Scientist: The target is an HTH asnC-type domain-containing protein from Candidatus Micrarchaeota.

Its sequence is: MNAPVLDGRDLALIEALRGDSRLSEKKLAKRTRIPMTTVHNRLKKLRDSGVIVQYTIRVDSAKLGRPLIAFVMVRASPGADQKKLLKFVASKEGVDEAAMVTGEFDILFRARVASMEELNELVVQELRKSDMVSDTRTMLCYELVEA

The starting minibinder is: SDDEDRARLEELALMILEQADPLEQYMRERAAEGVSRSRISYELVDADGRTVASLDFRIDDGEVSSDAYANLSPDLRRRLRAR

Here is the predicted structure of the unmutated complex.
């Protein structure tokens, strides 16, 4: 059953995993006081329904050698296929989020790069090779807080 | 801290300003290739919303124009000129 409606046990499992996604089903059962077979079935339901999209990690990109963070607004060229452009942007190394937005720009994305040279290669060279980009406005980020 | 934030901000400003010559050359090459309209801009703003550094390169009707701005401490300006 896909689960468009979640109950208290489903929510408790989600919150426990938010705290530590490495918890085994046994540890989840102990922590939530939910029987282990129920934990197994509920996690399968949450994954199969798409409530749980994936398990991932958050890393400090500066410690991975990519200390520069930038937000880039992109205006597509007239007639460009904006969904194709979004996928193209999202595929680039260093881009961790990209969205189609309303307003005077069409796409907003965030990039994490090692240097200004790498940022220029992305924003000036790589993106503009597609002929789908007319304007970019790049804002360097000097402080980022992620919730 | 405020001191660490300001130091980071000035370092980023220097990084932006060092790109001015390569970006101007790129835009002039694009205009020579027949691009009639394009824009590349970089902006760094402090916590009060004041621009610390910016580069704005445009092609309008095939003509290249540029604008660069910086509000740097005297110490940083000396370092920039020495490079």
């Amino acid at each position: 059953m896909n689960a468009p409606v979640l109950d208290g046990r489903d929510l408790a499992l989600i919150e426990a995993l938010r705290g530590d996604s490495r918890l085994s089903e046994k540890k989840l059962a102990k922590r939530t006081r939910i029987p282990m077979t129920t934990v197994h079935n509920r996690l399968k339901k949450l994954r199969d329904s798409g409530v749980i999209v994936q398990y991932t990690i958050r890393v400090d990109s500066a410690k991975l050698g990519r200390p520069l963070i930038a937000f880039v607004m992109v205006r597509a060229s007239p007639g460009a296929d904006q969904k194709k452009l979004l996928k193209f942007v999202a595929s680039k190394e260093g881009v961790d989020e990209a969205a189609m937005v309303t307003g005077e720009f069409d796409i907003l994305f965030r990039a994490r790069v090692a240097s200004m040279e790498e940022l220029n290669e992305l924003v000036v060279q790589e993106l503009r090779k597609s002929d789908m980009v007319s304007d970019t406005r790049t804002m360097l980020c000097y402080e980022l807080v992620e919730a | 801290s405020d001191d660490e934030d300001r130091a980071r901000l000035e370092e980023l400003a220097l990084m932006i300003l060092e790109q001015a010559d390569p970006l101007e050359q790129y835009m002039r090459e694009r205009a020579a290739e027949g691009v009639s309209r394009s824009r590349i801009s970089y902006e760094l703003v402090d916590a009060d919303g004041r621009t610390v550094a910016s580069l704005d390169f445009r092609i309008d009707d095939g003509e290249v124009s540029s604008d660069a701005y910086a509000n740097l401490s005297p110490d940083l300006r000396r370092r920039l000129r020495a490079r």

Colleague: All structures and outcomes here come from comparing computed models, and none is measured.

Scientist: What happens with D5K in the binder's first helix and R39K in its first strand?

Colleague: The mutant ranks about level with the starting design, which remains the parent. Lysine at position 5 turns a like-charge pairing with target E143 into a salt bridge. K39 keeps the backbone hydrogen bonds to target S134 and T136, and binder S38 gains a hydrogen bond to target R128, while binder M15 loses touch with target L68. Together these changes bring no clear gain.

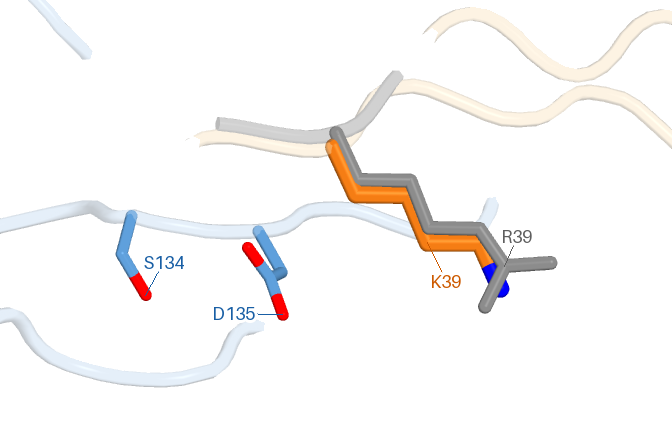
Binder R39K beside target S134 and D135, with the old side chain gray, the new one orange and target residues blue. Dashes in these pictures mark polar contacts in a single prediction; some don't hold up in repeat predictions, and the text doesn't count them.

Scientist: What about L9V and L12M, both in the binder's first helix?

Colleague: Predicted binding is essentially unchanged, so the parent stays. Both positions still rest against target Y142, and position 12 also against L140. This patch seems to accept some variation in hydrophobic shape.

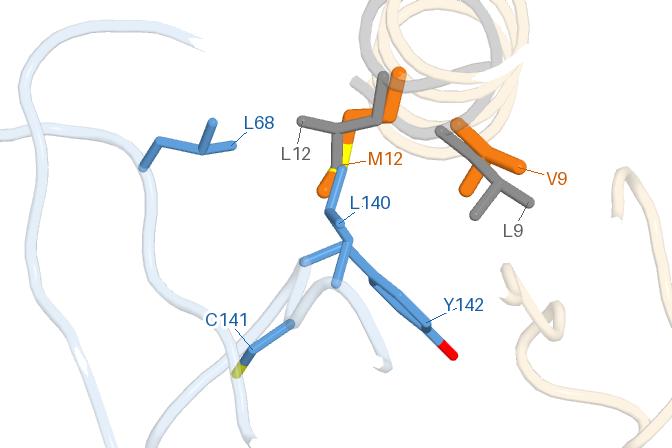
Binder L9V and L12M with target L68, L140, C141 and Y142.

Scientist: And I40L, in the binder's first strand?

Colleague: That is favored by the calculation and becomes the parent. Leucine lies against target V124 and R128, just as isoleucine does. Elsewhere, binder S38 gains a hydrogen bond to R128, and binder Q19 loses its packing against target N120. Moving the side chain's branch away from the backbone may ease the fit, but the contacts don't establish why.

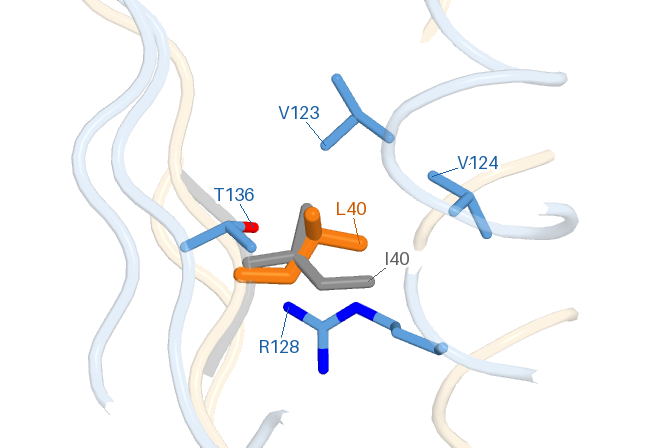
Binder I40L among target V123, V124, R128 and T136.

Scientist: On that parent, how do R39F and Y42N fare in the same strand?

Colleague: They rank far worse and are dropped. In the parent, binder R39 lies along target D135, while binder Y42 nestles against target M116, L119 and T138 and hydrogen bonds to N120. The mutant cannot be placed reliably on the target, so its contacts are unknown. Asparagine may be too short to replace tyrosine, or phenylalanine may suit the acidic D135 poorly, but the effects can't be separated.

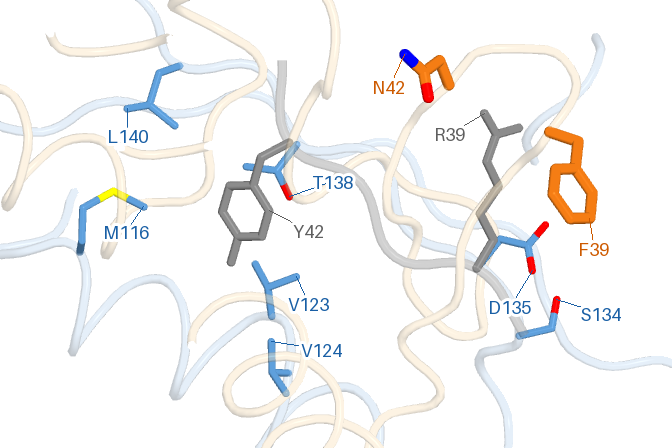
Binder R39F and Y42N, overlaid on the parent's pose, with target M116, V124, D135 and T138.

Scientist: Suppose the binder takes I16Y in the helix and E43R in the strand.

Colleague: Predicted binding is weaker, and neither is kept. Y16 retains isoleucine's contact with target L140, adds a hydrogen bond to its backbone and reaches M116. R43, however, replaces a salt bridge to target R137 with neighboring positive charges, and loses the backbone hydrogen bond to L140. Binder Y42, L44 and A47 also lose contacts. Repulsion may be loosening this end of the strand, though the bulkier Y16 could contribute.

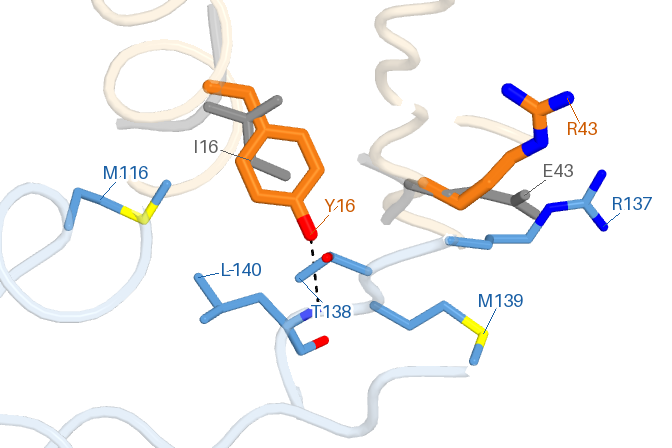
Binder I16Y and E43R with target M116, R137, T138, M139 and L140.

Scientist: What does Y42K do to the binder by itself?

Colleague: It makes little difference to the ranking, and the parent keeps tyrosine. Lysine gives up the ring's contacts with target M116, L119 and T138, and binder Y26 and L40 lose interactions with target V124. Yet K42 still hydrogen bonds to target N120, which suggests that this bond matters more than the ring.

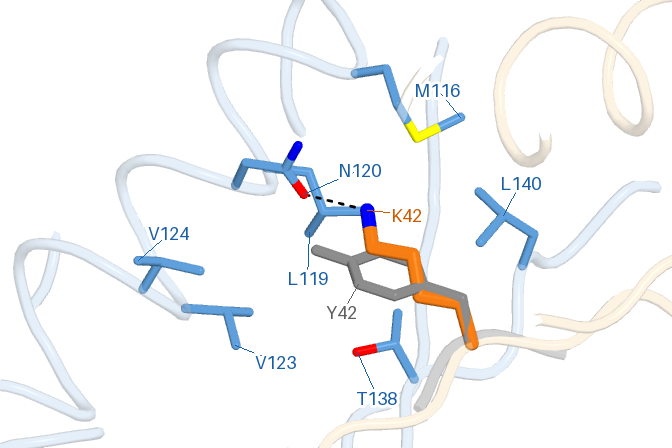
Binder Y42K with target M116, L119, N120 and T138.

Scientist: And Y42F at the same position?

Colleague: That substitution is computed to be unfavorable, so it is discarded. Phenylalanine preserves the contacts with target M116, L119 and T138, but has no hydroxyl to offer N120. Binder L44 also loses contact with target L140, and binder A47 its backbone hydrogen bond to target Y142. Taken with lysine, this points to a need for a polar group that reaches N120.

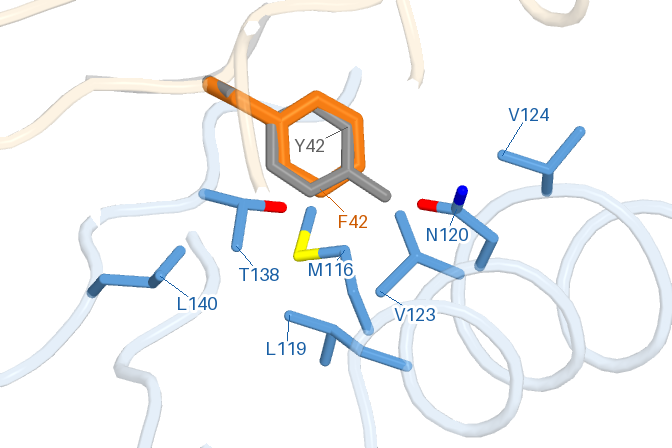
Binder Y42F with target M116, L119, N120 and T138.

Scientist: How about D46T, in the binder loop after the strand?

Colleague: The calculation is indifferent, and the parent stands. Both aspartate and threonine only graze target Y142, so there appears to be little interaction to gain or lose.

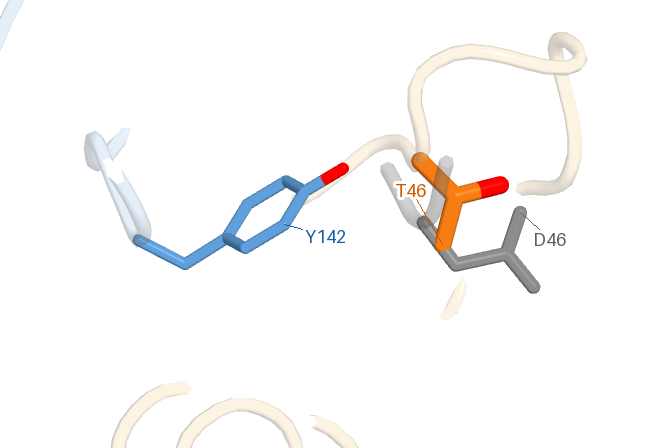
Binder D46T near target Y142.

Scientist: Back in the binder's strand, what comes of Y42H?

Colleague: It ranks about the same, leaving tyrosine in place. The smaller ring loses target M116 and L119 but stays against T138, and it hydrogen bonds to both T138 and N120. That again fits the idea that the bond to N120 counts for more than broad hydrophobic coverage.

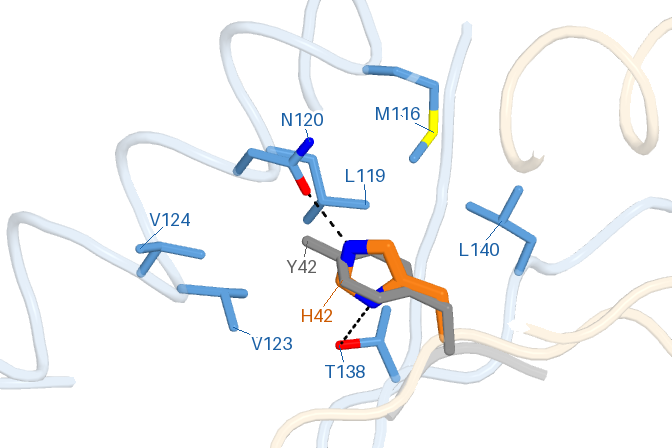
Binder Y42H with target M116, L119, N120 and T138.

Scientist: What about D5R with R30E, toward opposite ends of the binder's first helix?

Colleague: Predicted binding is stronger, and both pass into the new parent. R5 replaces the like-charge pairing at target E143 with a salt bridge and also leans on Y142. Position 30 stays peripheral, skimming target D131 before and K129 after. Binder Y26 switches its hydrogen bond from the backbone of target V124 to R128, and binder L40 loses contact with V124. The earlier D5K mutant forms the same salt bridge without a gain, so arginine's contact with Y142 may matter, as may a negative charge near target R128 and K129. Neither substitution can take the credit alone.

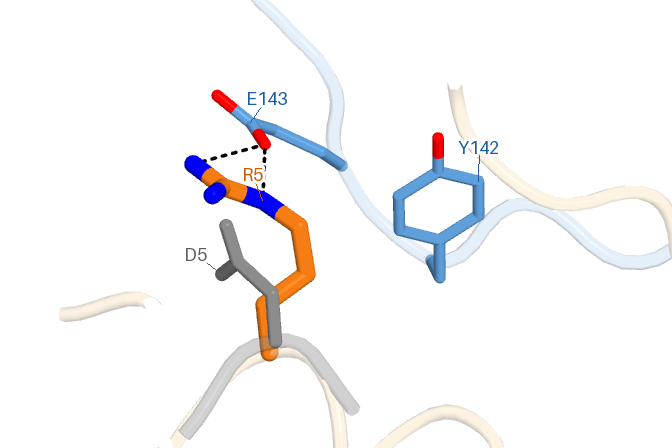
Binder D5R beside target Y142 and E143.

Scientist: What if L40I now restores the binder's original isoleucine?

Colleague: The reversal ranks worse, so leucine stays. Isoleucine touches target V124 as well as R128, and binder Q19 settles against target N120 again. The hydrogen bond from binder Y26 moves from R128 back to the V124 backbone. These contacts don't readily explain the drop, but leucine is preferred in both backgrounds.

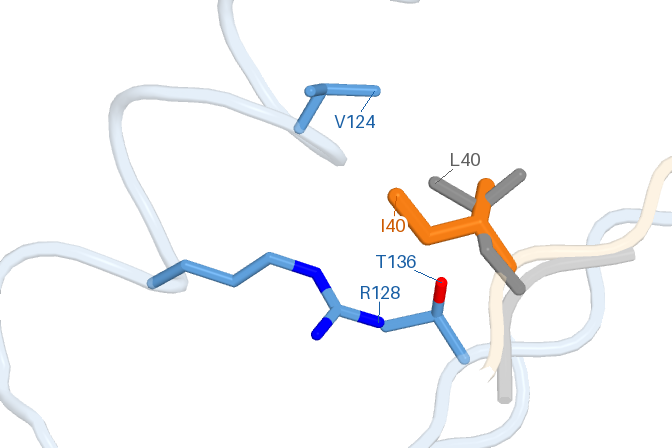
Binder L40I with target V124, R128 and T136.

Scientist: How do the binder's R39K and Y42H behave together?

Colleague: They are computed to be roughly neutral and aren't adopted. K39 keeps arginine's backbone hydrogen bonds and its contact with target D135. H42 loses target L119 but still meets M116 and T138, and hydrogen bonds to N120 and T138. Binder Q19 gains a hydrogen bond to target E117, and binder E30 a salt bridge to target R128, without a net benefit.

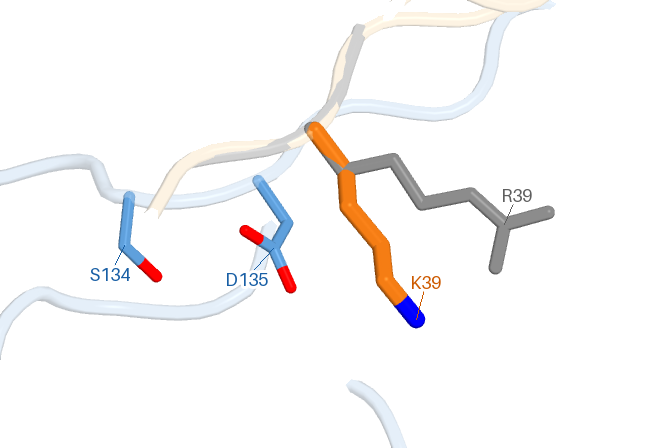
Binder R39K beside target S134 and D135.

Scientist: And E43V, further along the binder's strand?

Colleague: Predicted binding hardly moves, so glutamate remains. Valine trades the salt bridge with target R137 for nonpolar contact, and keeps the backbone hydrogen bonds to T138 and L140. Binder E30 gains a salt bridge to target R128, while binder R39 ends up near the like-charged R137 and binder L44 slips off L140. The salt bridge at position 43 thus looks dispensable, perhaps because valine suits a strand and preserves the pairing.

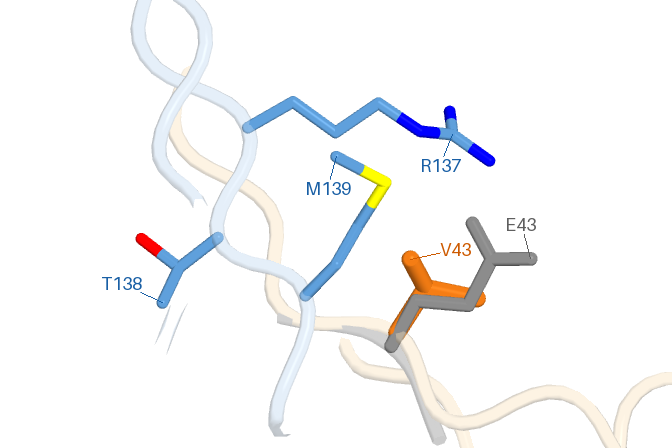
Binder E43V with target R137, T138 and M139.

Scientist: What follows from S38T and L44T in that strand?

Colleague: The pair is neither favored nor disfavored, and the parent is retained. T38 has a hydroxyl like serine's and keeps the hydrogen bonds to target R128 and the S134 backbone. T44 only brushes target L140, where leucine sits snugly, and binder Y26 no longer rests against R128. Those losses seem tolerable.

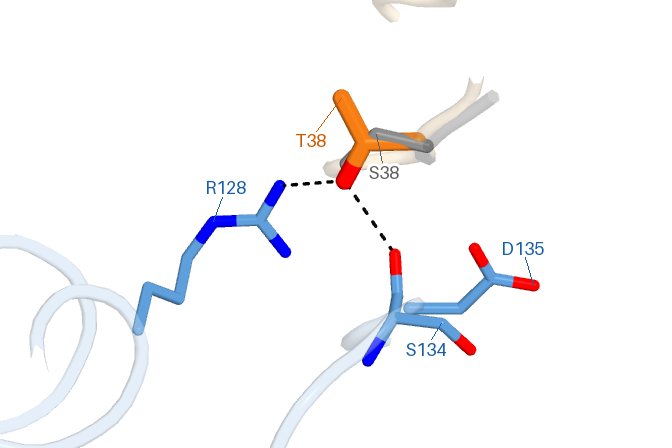
Binder S38T with target R128, S134 and D135.

Scientist: Consider Y26M in the binder's helix with R37K in its strand.

Colleague: This mutant is disfavored by the calculation and set aside. Methionine still touches target V124 but loses tyrosine's packing and hydrogen bond with R128. Binder R37 forms a salt bridge with target D135, despite lying near the positive R75, whereas lysine makes no lasting contact. A new salt bridge from binder E30 to R128 apparently doesn't compensate. Either substitution, or both, could be responsible.

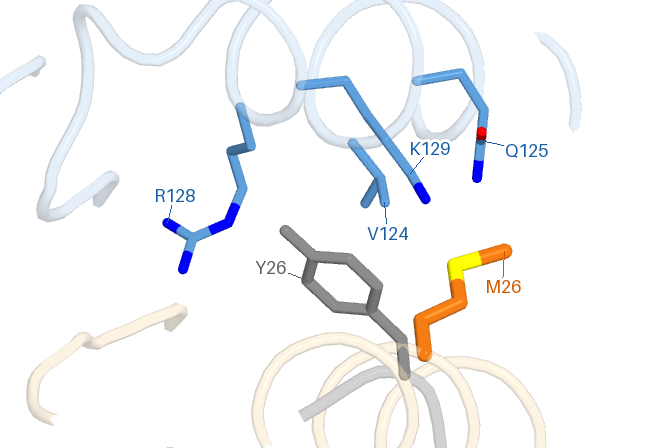
Binder Y26M with target V124, Q125, R128 and K129.

Scientist: What does P22Y do in the binder's first helix?

Colleague: It ranks better and is carried forward. Proline has no consistent contact with the target, while tyrosine lies across target N120 and V124 and hydrogen bonds to Q125. Binder E30 gains the salt bridge to target R128, and binder E43 fits against target R137, though binder Y26 loses its hydrogen bond to R128. The gain plausibly comes from extending the interface onto the target's helix, and removing proline may also help the binder's own helix.

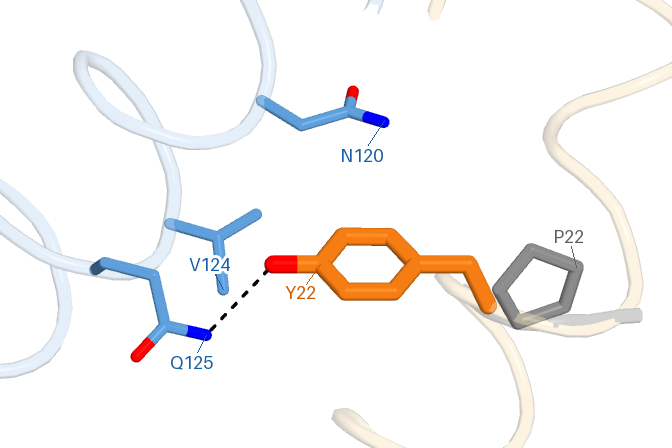
Binder P22Y with target N120, V124 and Q125.

Scientist: Which design comes out best overall?

Colleague: The one carrying D5R, P22Y, R30E and I40L. It ranks far better than the start, and its interface is predicted with confidence.

Its sequence is: SDDERRARLEELALMILEQADYLEQYMREEAAEGVSRSRLSYELVDADGRTVASLDFRIDDGEVSSDAYANLSPDLRRRLRAR

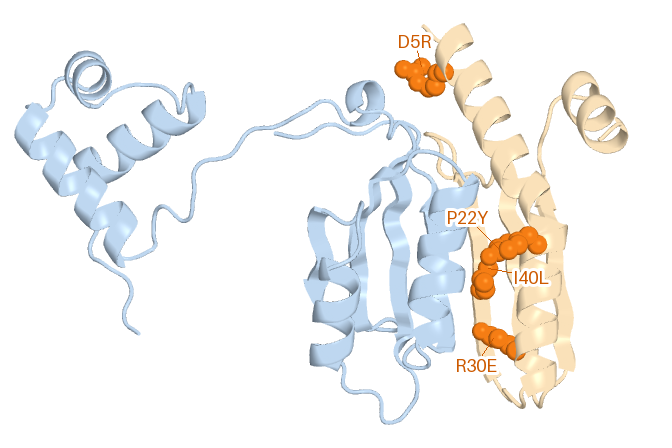
The whole final complex, with the target pale blue, the binder pale orange and the side chains that differ from the start as orange spheres.

Scientist: So what does this target want from a binder?

Colleague: The predictions favor a strand whose backbone, at binder positions 39, 41 and 43, pairs with target S134, T136, T138 and L140. On that strand, they prefer leucine to isoleucine at 40. At 42 they favor a side chain that can hydrogen bond to target N120, as tyrosine, histidine and lysine do and phenylalanine cannot. Position 43 accepts glutamate or valine beside target R137.

Along the binder's helix, the best design keeps hydrophobic residues at 9, 12, 15 and 16 against target Y142, L140, L68 and M116. Tyrosine at 22 is favored, offering a ring to target V124 and a hydrogen bond to Q125. So is the combination of arginine at 5, by target Y142 and E143, with glutamate at 30, near R128.

The calculation argues against the binder pairs R39F with Y42N, I16Y with E43R, and Y26M with R37K. Since blame within each pair is unresolved, the cautious course is to keep binder I16, Y26 and R37, retain arginine or lysine at 39, and avoid a positive charge at 43, facing target R137.